# Side-chain changes in a minibinder against RsmD

The target is the 16S rRNA (guanine(966)-N(2))-methyltransferase RsmD from Actinomycetota.

Target sequence: MRVIAGTARGRRLAAPPGRDTRPTSDRVREALFSSIAAAVPGAAVCDLFAGSGALGIEALSRGAARATFVERDAGAVAAIRQNLRRTEVDDAGQVVHAEAAGFCRHPVGGPFDLLLCDPPYAVDSMVVGRLFEALRQAGGLAAGALVVVERDRRGPDPAADLPSFLAEDRRRSYGDTMLIYLHADEAMTT

Starting binder: PDPFREIRDAWRAWRARMAREGASEELLARTAEALVKAVHALRKYGPDGPETKRRRREFEELIRQ

Predicted structure:
């Protein structure tokens, strides 16, 4: 796995040691960032469920101003920190060793313009929706924030479980992976 | 004032204008590259660094178009 574009293009990313996580493929990550290219430069980014940090690091490489990486697993936290150093974007990355629920109730590094969310497939979409609502209520989302959610295409449609302040712009499938693109309704966030 | 927010807002306003008026793919790509360089310089050297000032001027020149 490597950084696809930007200042860290071609740099390798290490996977968390002993972790049974499925990384987003290079193809899916490329498609995601192609779709949101206009939103990334200068953005405050949150990589919620960061894993190796691949999504947040790609955003930093493509010109995001800063990124917050939320990860509960100590091994994954160590991998994110290593990967930030390898890609020389560590000056703009903040690693938060916490559960997503606790982070969303008391966020740091926000408000965020761009929320990248790749939860384990076992995490129910209703739980994901509650995280987004908590983050909004805590003032963690900027007006018009873009939210990208990655889910298993074979699983239940998450639309009914996502909060009403998020309006779905589109969705795209790549094999068994589904990407859902949403924005925070400006009337709801102002 | 947050200089990252200033750069971001200028970029977003320009992109909205380009969506209405049209711009070549080449201009869009060059402007995005200039923006990334300006943000990188701002992160590394701060708002007053010579490299930051140069990269911001280059970006600003492209969005004046």
């Amino acid at each position: 796995m490597r950084v696809i574009a930007g200042t860290a293009r071609g740099r390798r990313l290490a996977a968390p040691p002993g972790r049974d996580t499925r990384p987003t493929s290079d193809r899916v990550r490329e498609a995601l960032f192609s779709s949101i290219a206009a939103a990334v430069p200068g953005a405050a980014v949150c990589d919620l469920f960061a894993g190796s940090g691949a999504l947040g690091i790609e955003a930093l490489s493509r010109g995001a101003a800063r990124a917050t990486f939320v990860e509960r697993d100590a091994g994954a936290v160590a991998a994110i920190r290593q990967n930030l150093r390898r890609t020389e974007v560590d000056d703009a990355g903040q690693v938060v060793h916490a559960e997503a629920a606790g982070f969303c109730r008391h966020p740091v590094g926000g408000p965020f313009d761009l929320l990248l969310c790749d939860p384990p497939y076992a995490v129910d979409s209703m739980v994901v929706g509650r995280l987004f609502e908590a983050l909004r209520q805590a003032g963690g989302l900027a007006a018009g924030a873009l939210v990208v959610v990655e889910r298993d295409r074979r699983g239940p449609d998450p639309a009914a479980d996502l909060p009403s302040f998020l309006a779905e712009d589109r969705r795209r499938s790549y094999g068994d992976t589904m990407l859902i693109y949403l924005h925070a309704d400006e009337a709801m966030t102002t | 004032p947050d200089p990252f927010r200033e750069i971001r807002d200028a970029w977003r306003a320009w992109r909205a204008r380009m969506a209405r008026e049209g711009a070549s793919e080449e201009l869009l790509a060059r402007t995005a590259e200039a923006l990334v360089k300006a943000v990188h310089a701002l992160r590394k050297y701060g708002p007053d660094g010579p490299e930051t000032k140069r990269r911001r001027r280059e970006f600003e020149e492209l969005i004046r178009q």

All structures and binding outcomes here are computed predictions, not measurements.

## Both helices and the loop before them

Step 1 is R15L, in helix 1, where Arg15 only grazes the target's Ala38. With this change, the modelled complex seems far more tightly bound, and the variant becomes the baseline, the design on which changes are built. Leu15 hardly touches Ala38 either, so its own contacts don't explain the gain. Among other shifts, binder Arg5 gains a salt bridge to target Asp113, and binder Arg8 a hydrogen bond to the target's Ala39 backbone.

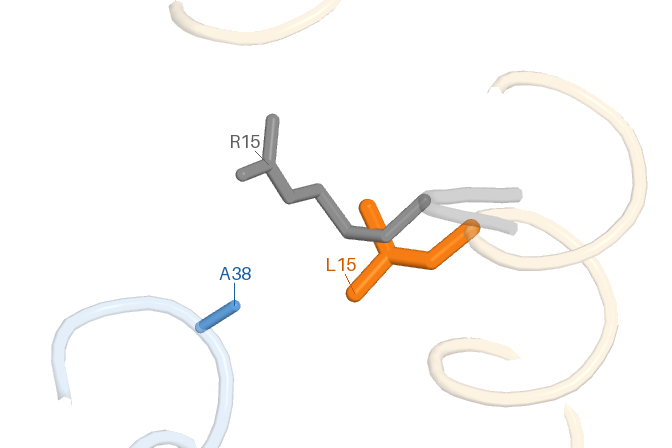
R15L beside target Ala38, with the old side chain gray, the new one orange and target residues blue. Dashes in these pictures mark polar contacts in a single prediction; the description keeps to bonds found in a majority of the models.

Step 2 combines F4R and V36L. Phe4 rests on target Ala65, and Val36 on target Pro41, Arg62 and Gly63. The variant is predicted to bind far less tightly than the baseline. No reliable bound structure emerges, and neither change can be blamed alone.

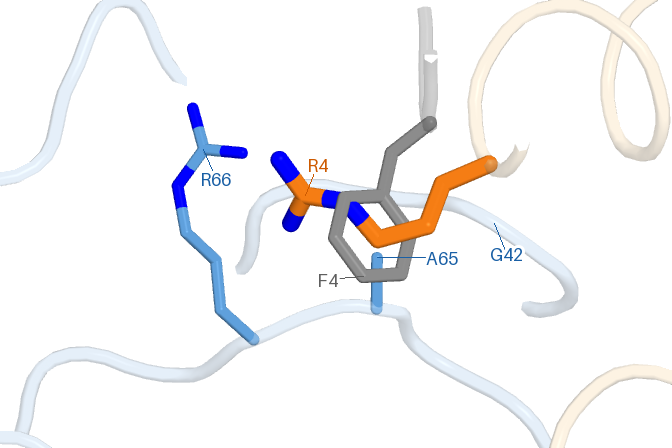
F4R near target Gly42, Ala65 and Arg66.

Step 3 is R43K, in helix 2. Arg43 hydrogen-bonds to the target backbone at Leu60 and Ala64 and lies against Ala65 and Ala92. The computed association is disfavored relative to the baseline. Lys43 keeps only the Ala64 and Ala65 contacts, probably because its amine cannot span backbone oxygens as arginine's broad guanidinium can.

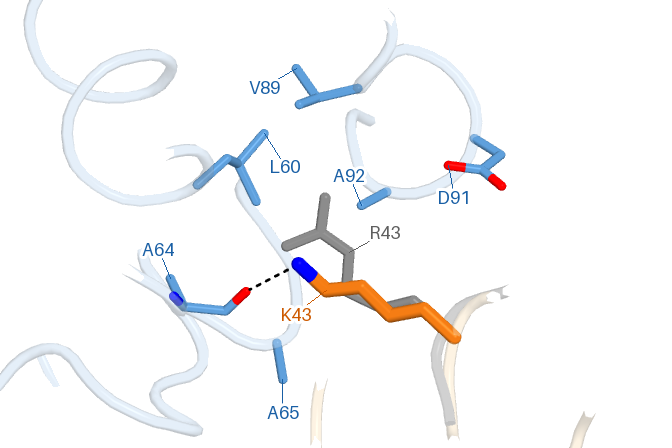
R43K among target Leu60, Ala64, Ala65 and Ala92.

Step 4, D2A, replaces a loop residue that forms a salt bridge with target Arg66. Predicted affinity comes out far behind the baseline. Ala2 makes no lasting contact, and binder Arg5 loses its bridge to target Asp113, suggesting that the aspartate anchors this end of the binder.

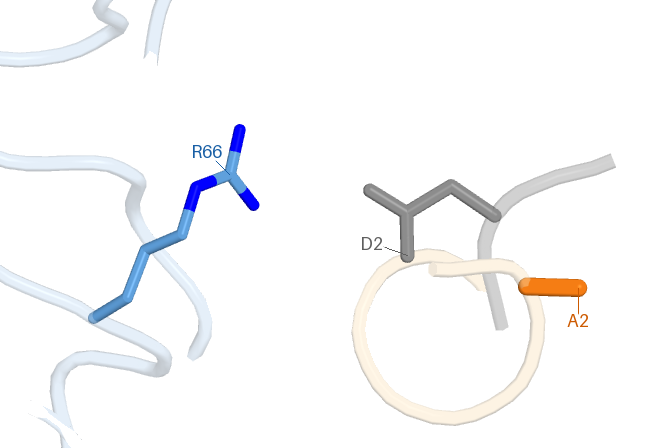
D2A beside target Arg66.

## The face over the target's Pro41, Gly42 and Ala65

Step 5 pairs V39I with H40L in helix 2. Val39 brushes the target's Gly42 and Gly63 through Ala65, while His40 leans on target Thr7. The target is expected to be bound better, and both changes join the baseline. Ile39 now sits against Gly42, and Leu40 still meets Thr7. Added nonpolar surface may improve the fit, though the individual contributions are unknown.

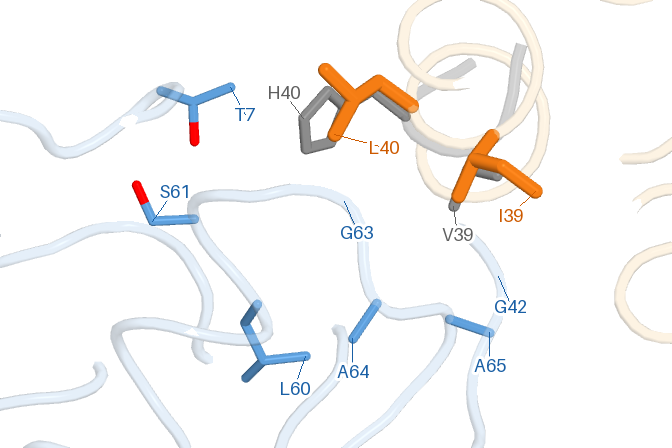
V39I and H40L near target Thr7, Gly42 and Gly63 through Ala65.

Step 6 makes F4S and W11M. Phe4 covers target Ala65, while Trp11 lies on target Ala38 and hydrogen-bonds to its backbone. The variant loses predicted affinity. Ser4 finds a hydrogen bond to target Arg66, but Met11 has no stable partner. The new bond apparently cannot make up for losing the aromatic rings and the indole NH donor.

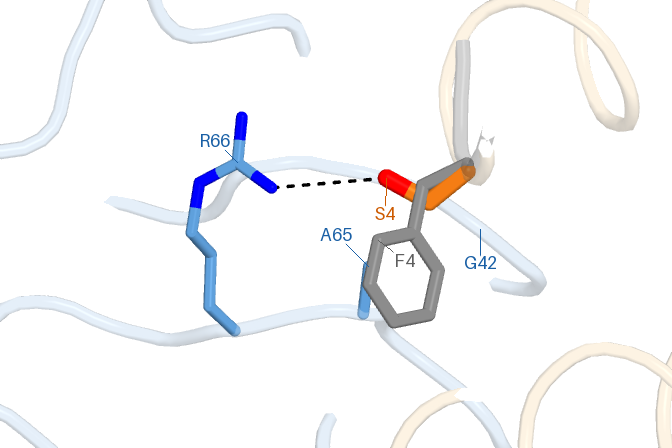
F4S near target Gly42, Ala65 and Arg66.

Step 7 combines R8E and L35G. Arg8 forms a salt bridge with target Asp113, hydrogen-bonds to the target's Ala39 backbone and lies along its Gly42 and Ala43. Leu35 rests on target Pro41. The modelled complex seems far more loosely bound, with no dependable placement of the binder. Glutamate could repel Asp113, while glycine removes packing surface and tends to destabilize helices.

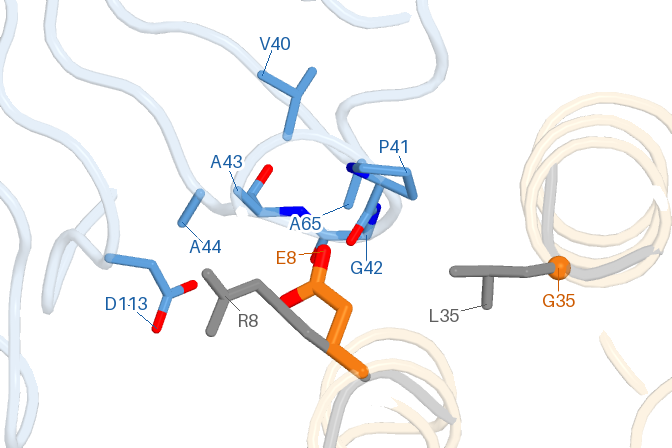
R8E and L35G, laid onto the earlier design's pose, near target Pro41, Gly42 and Asp113.

Step 8 makes F4V and I39L, where the old residues touch target Ala65 and Gly42, respectively. The variant is computed to bind far less tightly than the baseline. Val4 meets Gly42 instead of Ala65, Leu39 adds target Pro41, and binder Asp2 loses its bridge to target Arg66. The start of helix 1 may have shifted, through either change.

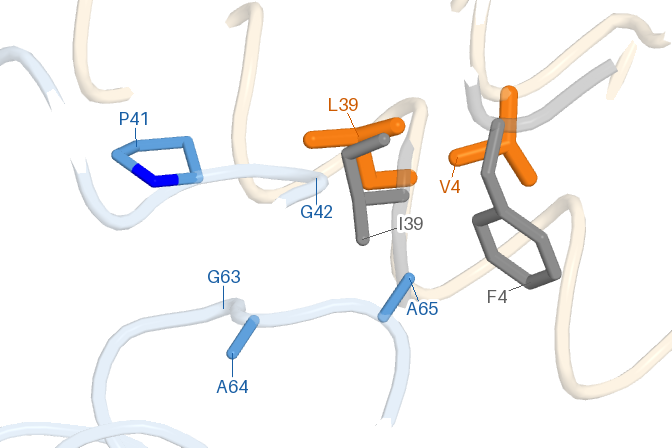
I39L and F4V near target Pro41, Gly42 and Ala65.

Step 9 joins L35F, at the contact with target Pro41, to R43K, at the backbone bonds to target Leu60 and Ala64. The predicted association is strongly disfavored relative to the baseline. Those contacts survive, but Lys43 trades target Ala65 and Ala92 for Gly63, and binder Trp11 loses its bond to target Ala38. Lysine was already unfavorable alone, so phenylalanine's share is unclear.

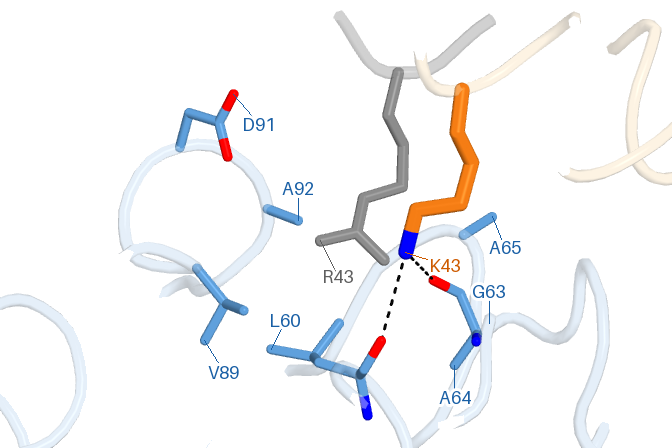
R43K among target Leu60, Gly63, Ala64, Ala65 and Ala92.

## The arginines facing the target's backbone

Step 10 is R43W, replacing the arginine that bonds to target Leu60 and Ala64. Computed affinity comes out far behind the baseline. The binder finds no convincing bound position, plausibly because a rigid indole cannot reproduce arginine's reach and hydrogen bonding.

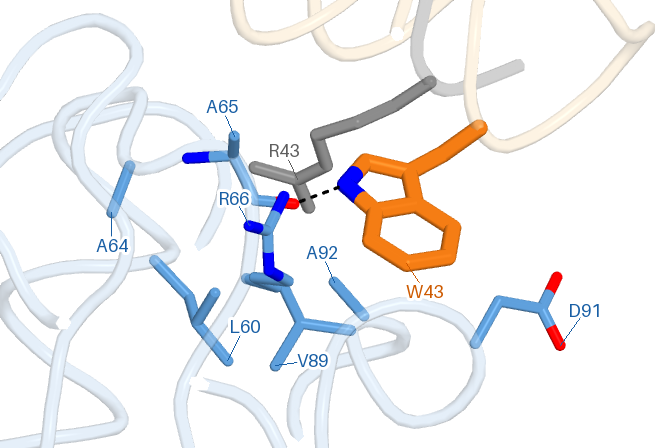
R43W among target Leu60, Ala64, Ala65 and Ala92.

Step 11, R8M, changes the residue linked to target Asp113 and the Ala39 backbone. The target is expected to be bound far worse than by the baseline. Met8 lies against target Pro41 and Gly42 but makes neither polar link, and binder Trp11 loses its backbone bond. A long side chain without charge or donors appears insufficient.

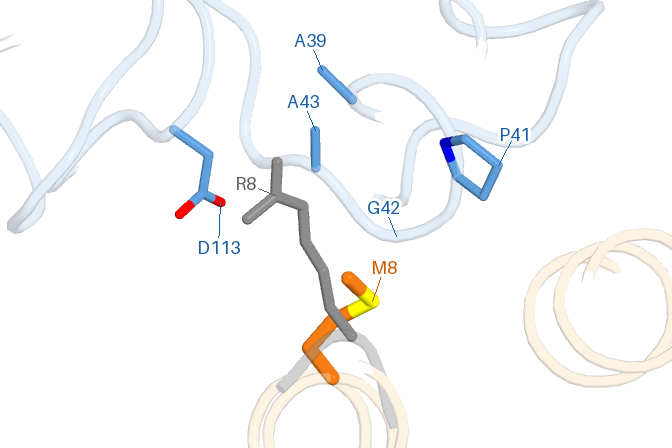
R8M near target Ala39, Pro41, Gly42 and Asp113.

Step 12 combines R8Y and V36L. Arg8 pairs with target Asp113, and Val36 in this baseline touches target Pro41. The variant loses a great deal of predicted affinity, and its bound arrangement is uncertain. Tyrosine cannot replace the salt bridge, although Leu36 may also contribute.

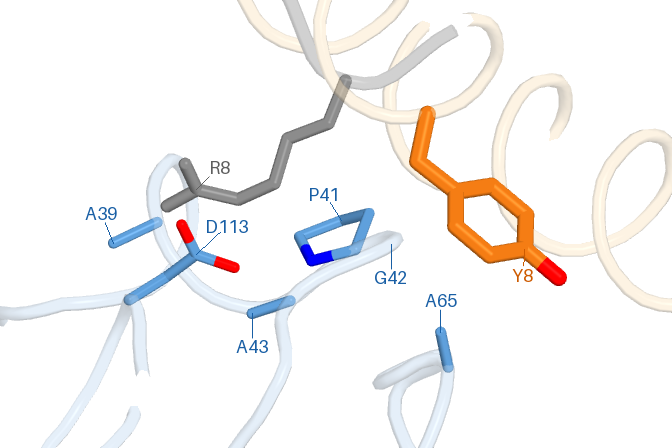
R8Y near target Ala39, Pro41, Gly42 and Asp113.

## Helix 2 against the target's Pro41

Step 13 is L35Y, where leucine sits against target Pro41. The modelled complex seems far more loosely bound. Tyr35 keeps that contact and even hydrogen-bonds to the proline's backbone, but binder Trp11 loses its bond to target Ala38. The same loss accompanied Phe35, so a large ring here may disturb the seating of helix 1.

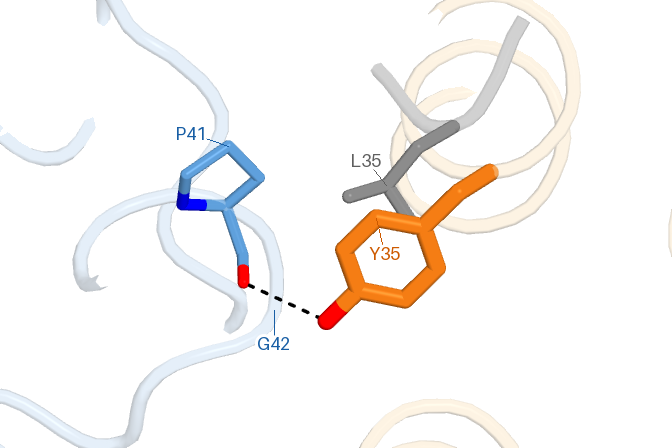
L35Y beside target Pro41 and Gly42.

Step 14, R43L, replaces the arginine that reaches the target's Leu60 and Ala64 backbone. The variant is predicted to bind far less tightly than the baseline. No trustworthy docking results, which fits a site that needs side-chain donors, something leucine lacks.

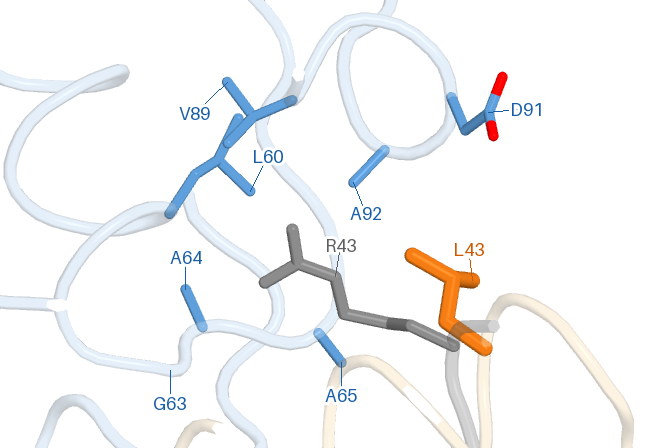
R43L among target Leu60, Ala64, Ala65 and Ala92.

Step 15 is L35V, again at the leucine resting on target Pro41. The computed association is favored over the baseline, and the change is kept. Val35 holds on to Pro41, which also gains a backbone bond from binder Arg8 and contact with binder Trp11. Binder Arg12 bonds to the target's Ala38 backbone. The smaller side chain may let helix 1 settle closer.

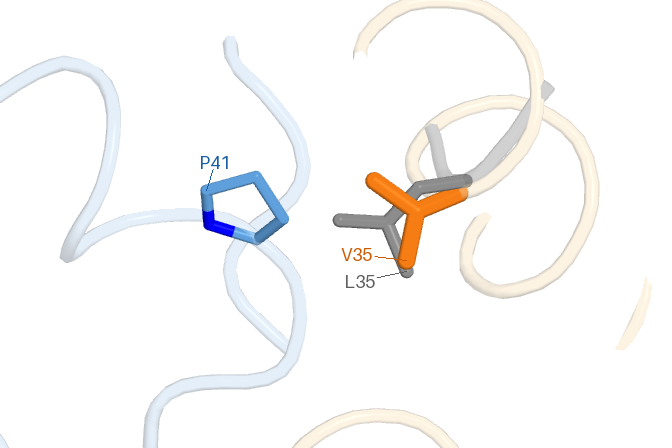
L35V beside target Pro41.

Step 16 is V36R, at the neighboring valine that also touches target Pro41. Predicted affinity comes out behind the baseline. Arg36 lies against target Arg62 instead, probably exchanging a useful nonpolar contact for the proximity of like charges.

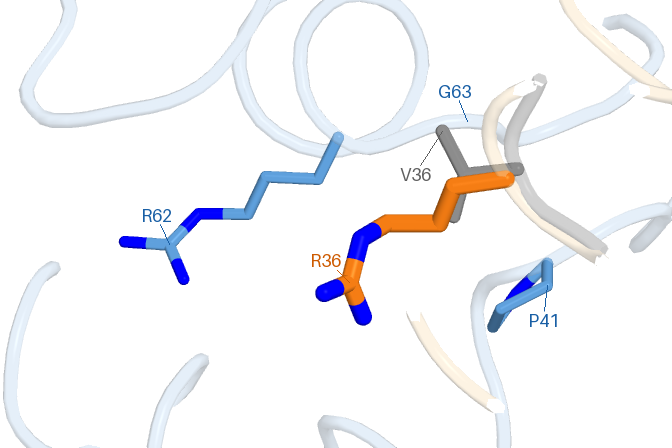
V36R near target Pro41, Arg62 and Gly63.

## The interface as a whole

The best design carries R15L, L35V, V39I and H40L, and is predicted to bind far better than the start.

Final sequence: PDPFREIRDAWRAWLARMAREGASEELLARTAEAVVKAILALRKYGPDGPETKRRRREFEELIRQ

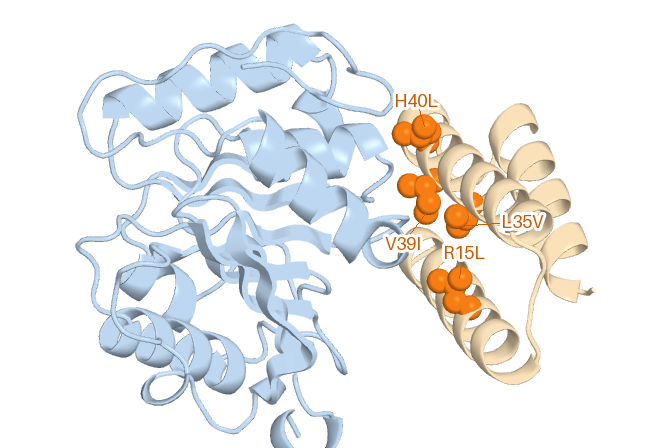
The final complex, with the target pale blue, the binder pale orange and side chains that differ from the start as orange spheres.

The predictions favor a binder that donates hydrogen bonds to this target's exposed backbone and complements the nearby charges. That means arginine at binder position 8, for target Ala39, Pro41 and Asp113, and at 43, for target Leu60 and Ala64, where even lysine falls short. Aspartate at 2 suits target Arg66. Binder Phe4 and Trp11 also look worth keeping, though they were only replaced in combined changes.

Along helix 2, the predictions favor aliphatic side chains: valines at 35 and 36 on target Pro41, and isoleucine at 39 together with leucine at 40, on target Gly42 and Thr7. Leucine is preferred to arginine at 15, for unclear reasons. They argue against tyrosine and perhaps other rings at 35, arginine at 36, and uncharged replacements at 2, 8 or 43.